Mutations at the interface of a nanobody with a RelE/ParE family toxin

The binder covers a surface built from an exposed strand edge near the target's N terminus and an adjoining helical face. The target is a RelE/ParE family toxin from a type II toxin-antitoxin system of Bacteroidota, and the binder is a 125-residue nanobody (VHH). All structures and effects described here are computed predictions, and none has been checked by experiment.

Target sequence: MEKVVKKVIYSSKFFNDLQTIYLYGYEALGSTIADIFQEKILHLTYGLSYQSYLYPECRHLATKTQIYRNIILDDYLIIYRIKSTKIKVLRVLHGSRKIKTIKAVKKIKTK

Starting binder: QVQLVESGGGSVQAGGSLRLSCAASGNIDNILEMGWFRQGPGKEREGVASIFRSSGTTYYTDSVKGRFTISQDNAKNTIYLQMNSLKPEDTAMYFCAGSELERIPGGSYSLVYYWGRGTQVTVSS

Predicted structure:
């Protein structure tokens, strides 16, 4: 049985999030640790093309079809959305962020 | 264009070792992570090991931890997979892969994979 391979696309807000996380880690822990953490985030998202349903639904973005999911890495949530041929990586947010901020992820346009 | 050329495959008895090489050429400056995937008879292609070119950070699938080691020689744009304590279940076509993020309209990015043609590894009991 062949696995359905989905194209992985990243929102511009996700990269703004990455930059924010990188700068925080750089200031607190130095460039080596900040680089490794950023690479870990990217590494996990690269696997979504093959294993998009591996991770649980984002509980603040519940839908009938459970298309909003998240990877949990330390205190961060990597939030993505599953479509028939595409995965869109939407945000990477600290889990302590206000629920309103997390719920706003639904407003990020696809395509 | 990116070319990935694997070498080092072959046949070996269980418990033996092999070393795979993958040389990258072309427009490779934007490749962030390189690695190895494998596909066994009647199985889906699965990730084996990968390495980030800039930091040298490595990742492994659980079934090969402690037995396989990925490494790189950036002067030669080459990655290696040292495979020790080989088992019959490691029998597969091994593919080299490289990944990059390609900018697309609207300030978004798309993940792009580049693949080699593969090299066969056969482990007999």

Numbering is sequential along each chain and follows no antibody scheme. In the starting model, binder Y109 and L111 in CDR3 form backbone hydrogen bonds with target Y10 and V8, while CDR2 faces target E39, K40 and H43 on the helix. Each round is compared with the reference, the best design up to that point.

In round 1, G107A, when placed in the reference, is predicted to leave binding where it was. This CDR3 position only grazes target S12 as either glycine or alanine, so the added methyl group finds little to engage. The mutation is not kept.

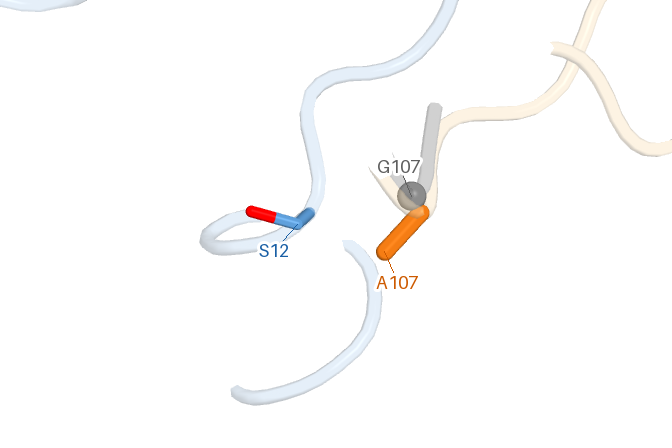
G107A beside target S12, with the old side chain in gray, the new one in orange and the target in blue. Each close-up shows one of several predicted models, with close polar atoms joined by dashes; only those that persist from model to model count as bonds in the text.

In round 2, the S55T variant rises in predicted affinity relative to the reference. The CDR2 serine hydrogen-bonds to target E39. Threonine keeps that bond and also rests against the glutamate side chain, so the gain probably comes from adding a methyl group without giving up the hydroxyl. This variant becomes the reference.

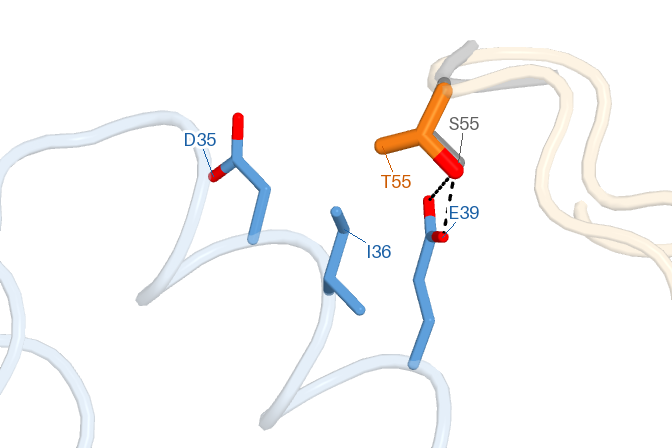
S55T with target D35, I36 and E39.

In round 3, T57V gives a binder predicted to be about equivalent to the reference. The CDR2 threonine lies at the margin of target I36 and E39. Valine, similar in shape but nonpolar, makes firmer contact with I36, apparently too little to matter. T57 stays.

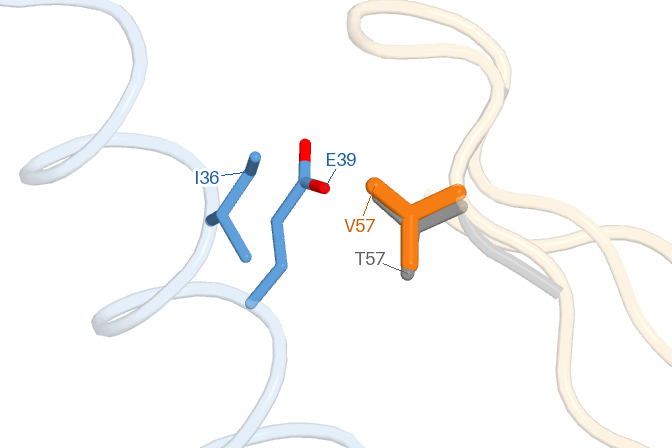
T57V with target I36 and E39.

In round 4, L32F makes the modelled interaction weaker. The CDR1 leucine skims target Y46, whereas phenylalanine holds no lasting contact with the target. Binder F37 and Y113 gain contact with Y46, so the contacts do not readily explain the decline. L32 is retained.

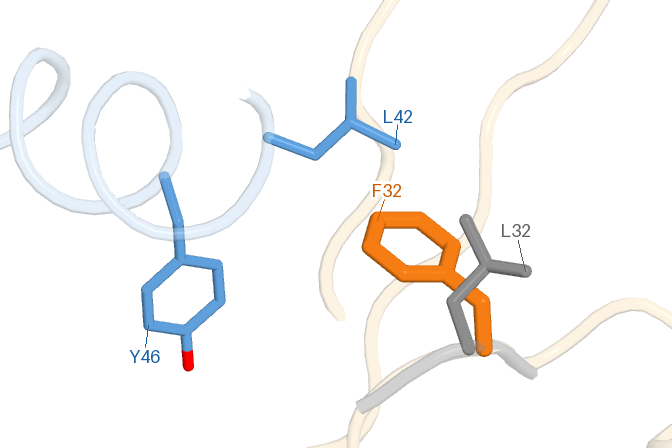
L32F with target L42 and Y46.

In round 5, the S108E+S110E variant has a strengthened predicted interaction. Both CDR3 serines sit loosely along the target strand. Binder E108 now lies against target I9, Y10 and S11 and forms a salt bridge with target K88, while binder E110 contacts I9. Glutamate plausibly suits a strand flanked by lysines because it offers both reach and negative charge, although this round cannot divide the credit. Both mutations enter the reference.

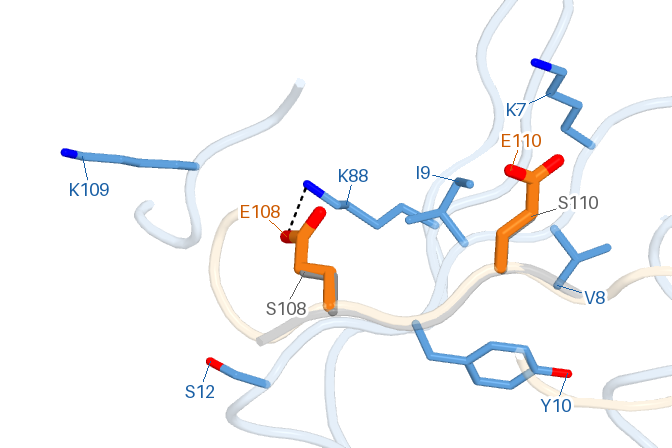
S108E+S110E with target K7, V8, I9, Y10, S12, K88 and K109.

In round 6, N30S is predicted to shift binding very little. Neither residue at this CDR1 position makes a persistent target contact. Elsewhere, binder E44 forms a salt bridge with target K3 and binder E110 meets target K7, without evident benefit. The reference is unchanged.

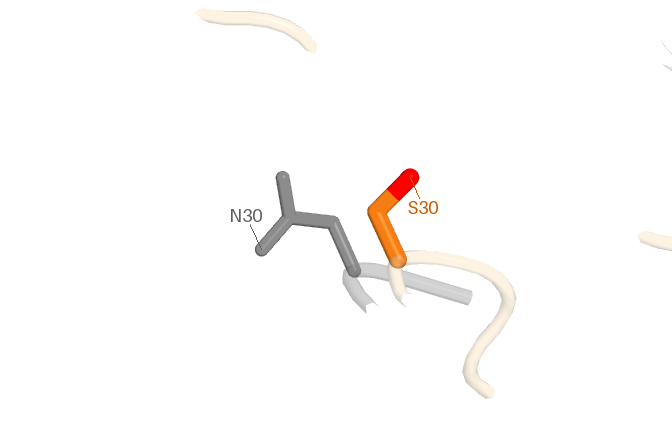
N30S, with no target residue near enough to be drawn.

In round 7, T57V is tried on the updated reference, and predicted affinity stays level. Valine again turns a glancing approach into contact with target I36, and binder L101 picks up target Y46. The agreement between two backgrounds suggests that position 57 tolerates either side chain. Threonine remains.

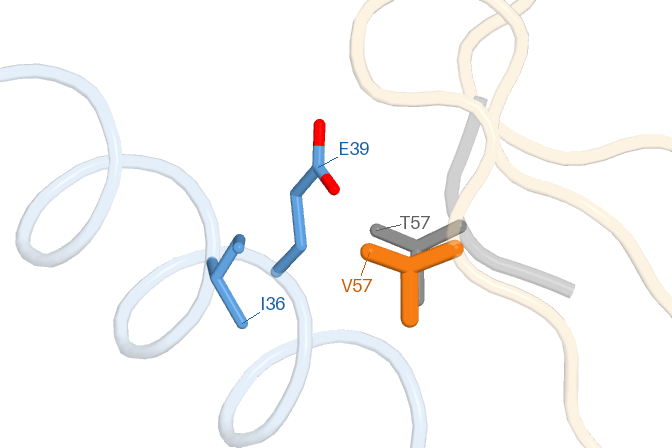
T57V with target I36 and E39.

In round 8, F52A+Y59L yields a much poorer predicted binder. In the reference these CDR2 rings cover the target helix, F52 against E39 and H43, and Y59 against K40 and H43. The smaller replacements reach only H43. New contacts from binder E110 to target K7 and binder Y113 to target S49 do not compensate. Reduced coverage of the helix is a likely cause, but neither mutation is isolated, and both are discarded.

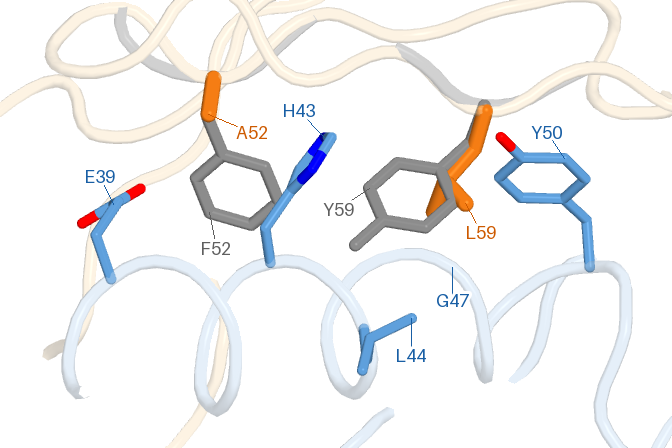
F52A+Y59L, with the old binder laid onto the new pose, beside target E39, H43, L44, G47 and Y50.

In round 9, S50D+S99K makes the computed interaction stronger. In CDR2, aspartate settles against target H43, which serine only brushed. In CDR3, lysine preserves the serine's contact with target Y46. Binder R45, F52 and E110 also gain contacts with target V4, Y46 and K7, respectively. A carboxylate can complement histidine, and a long lysine chain can lie along an aromatic ring, but either mutation could account for the gain. The pair is carried forward.

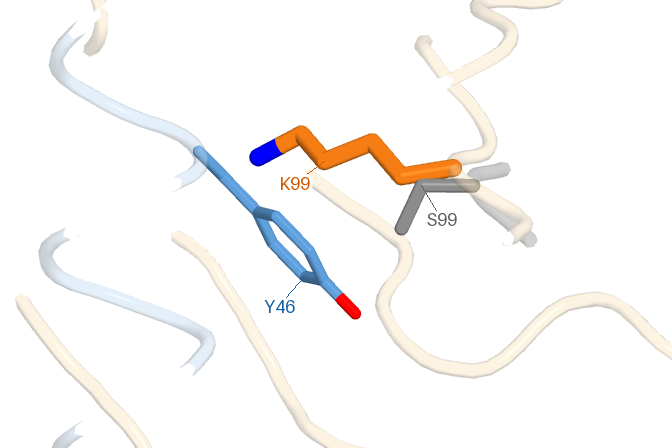
S99K with target Y46.

In round 10, the E108S variant preserves the predicted interaction. Restoring serine removes the salt bridge to target K88 and leaves only faint contacts around target Y10 to S12 and the C terminus. Binder I104 also loses target I9, while binder E110 gains a salt bridge with target K7. The K88 bridge therefore seems dispensable in this background, perhaps because E110 compensates. With no gain from the reversal, E108 stays.

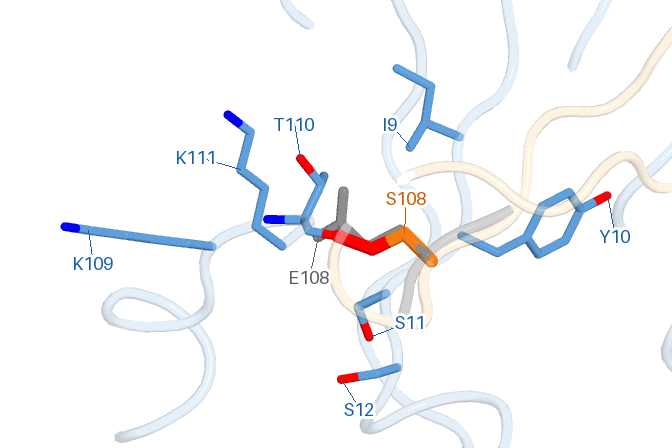
E108S with target I9, Y10, S11, S12, K109, T110 and K111.

In round 11, L101I+L111I shifts predicted binding unfavorably. Both CDR3 leucines meet the hydrophobic patch between the target's strand and helix. I101 keeps target Y10 and Y46 but trades F15 for L42, while I111 retains the leucine's contacts and adds Y10. Binder E108 loses target Y10 and S11, and binder R45 loses target V4. Since hydrophobicity hardly changes, branching closer to the backbone may fit less well at one or both sites. The leucines are kept.

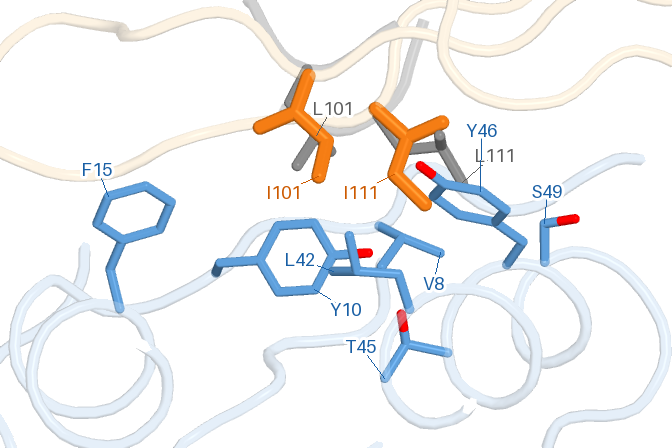
L101I+L111I with target V8, Y10, F15, L42, T45, Y46 and S49.

In round 12, predicted affinity falls sharply for the F52L+L111F variant. In the reference, binder F52 lies against target E39, H43 and Y46, and binder L111 against target V8 and Y46. The variant cannot be placed reliably on the target, so its contacts offer no explanation. Crowding by a ring at position 111 is possible but unproven. Neither mutation is adopted.

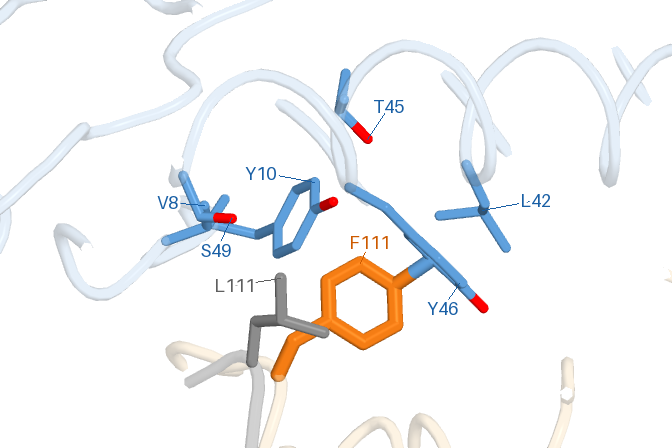
L111F with target V8, Y10, L42, T45, Y46 and S49.

In round 13, E110S+L111P produces a far poorer binder by prediction. Proline still touches target V8 and Y46 and adds Y10, but it lacks an amide hydrogen, and the leucine's backbone bond with V8 disappears. Binder S110 hydrogen-bonds to the V8 backbone while giving up the glutamate's contacts with target K7 and I9. In CDR2, F52 loses target Y46 and S54 loses its bond to target E39. Disrupted strand pairing is a plausible cause, though E110S may contribute. The pair is dropped.

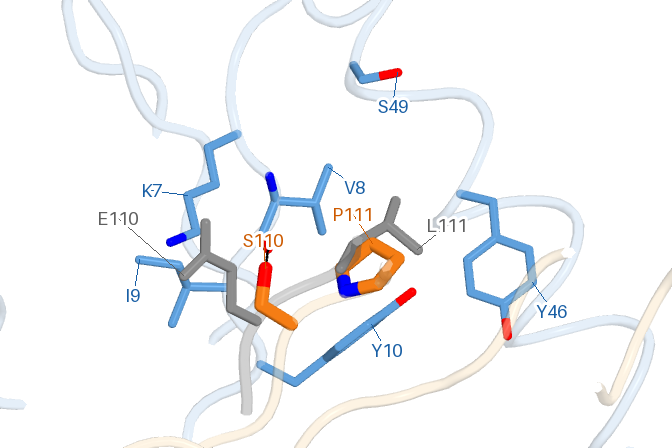
E110S+L111P with target K7, V8, I9, Y10, Y46 and S49.

In round 14, T57L+E110F makes the predicted interaction weaker. Leucine reaches target I36, as valine did, and phenylalanine touches target K7 and I9, as glutamate did. However, binder I104 and E108 both lose I9, and binder R45 loses target V4. The ring may displace its neighbors, and it offers no charge to complement K7, but an effect of T57L cannot be excluded. The reference stands.

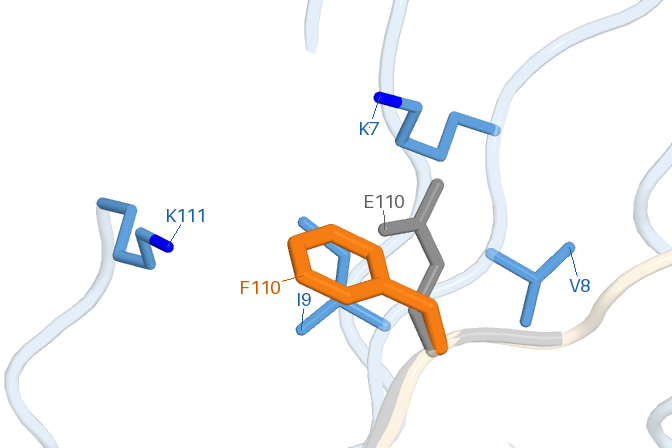
E110F with target K7, V8, I9 and K111.

In round 15, the Y109F+L111N variant has a weakened modelled interaction. Both CDR3 positions keep their backbone bonds, and binder F109 retains target F15 and adds side-chain contact with target Y10. Asparagine keeps target Y46 but no longer packs against V8. Binder S54 and Y113 lose hydrogen bonds to target E39 and S49, while binder R45 and E110 gain salt bridges to target E2 and K7. A polar amide in the hydrophobic patch is the likelier liability, although it is not tested alone. Neither mutation is kept.

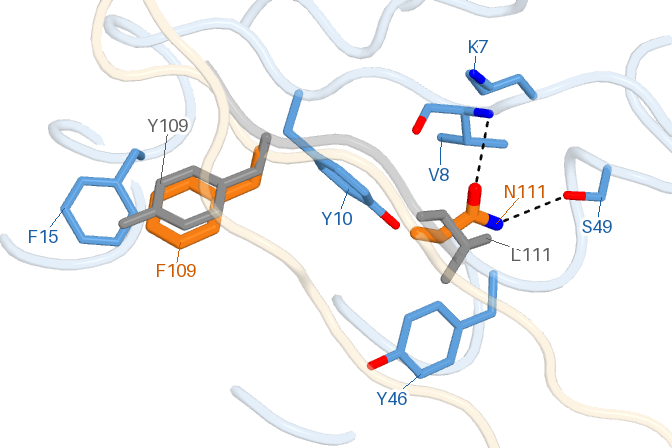
Y109F+L111N with target K7, V8, Y10, F15, Y46 and S49.

In round 16, F52Y+Y59L moves predicted binding in an unfavorable direction. Binder Y52 stays against target E39 and hydrogen-bonds to its backbone, but loses H43 and Y46. L59 again keeps target H43 and misses K40, and binder Y113 loses its contacts with target V5 and its bond to S49. Y59L is shared with round 8, which suggests that the tyrosine matters, though position 52 changes in both cases. The pair is set aside.

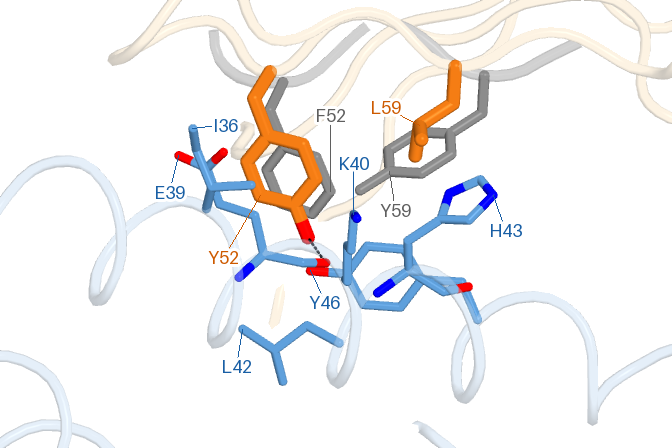
F52Y+Y59L with target I36, E39, K40, L42, H43 and Y46.

In round 17, predicted affinity stays about level for the F52N+G106Q variant. Asparagine gives up the ring's contacts with target H43 and Y46 but hydrogen-bonds to target E39. Binder T57 also bonds to E39 as S54 lets go, and binder E33 gains packing against H43. In CDR3, position 106 remains at the fringe of target S12. A rearranged polar network can apparently stand in for the ring at position 52, but the variant offers no advantage and is not adopted.

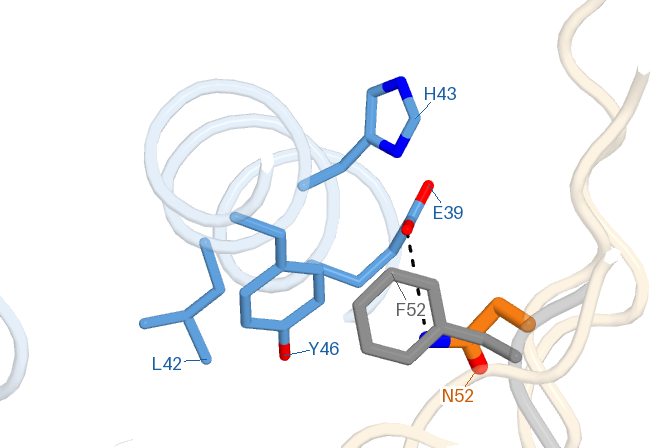
F52N with target E39, L42, H43 and Y46.

The best design overall is the reference established in round 9, which carries S50D+S55T+S99K+S108E+S110E. It is predicted to bind far better than the starting nanobody, and its interface is modelled with confidence.

Final binder: QVQLVESGGGSVQAGGSLRLSCAASGNIDNILEMGWFRQGPGKEREGVADIFRSTGTTYYTDSVKGRFTISQDNAKNTIYLQMNSLKPEDTAMYFCAGKELERIPGGEYELVYYWGRGTQVTVSS

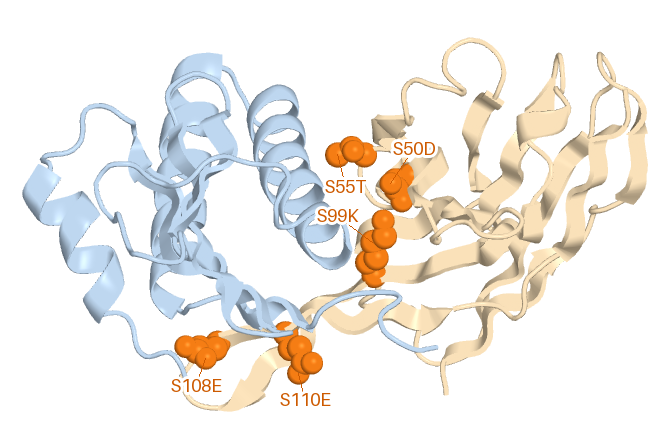
The final complex, with the target in pale blue, the binder in pale orange and side chains that differ from the start as orange spheres.

The predictions favor a binder that pairs with the target strand while covering the neighboring helix. Binder Y109 and L111 supply backbone bonds to target Y10 and V8, and leucines at 101 and 111 occupy the patch formed by target V8, Y10, F15 and Y46. Every variant replacing L111 fares worse, although each carries a second mutation. Glutamates at binder 108 and 110 are favored together beside the lysine-flanked strand, with 108 tolerating a return to serine.

On the helix, the models favor hydrogen-bond donors toward target E39, especially threonine at binder 55, along with tyrosine at 59 over target K40 and H43, and the D50 and K99 pair against target H43 and Y46. Binder position 52 is served by phenylalanine or, in the one combination tried, asparagine. The changes tried at binder 30, 106 and 107, and valine at 57, offer no predicted gain. The results argue against phenylalanine at 32 and, with the caution due to paired mutations, against shrinking 52 and 59 together, removing the charge at 110, or placing proline, a polar group or a differently shaped hydrophobe at 111.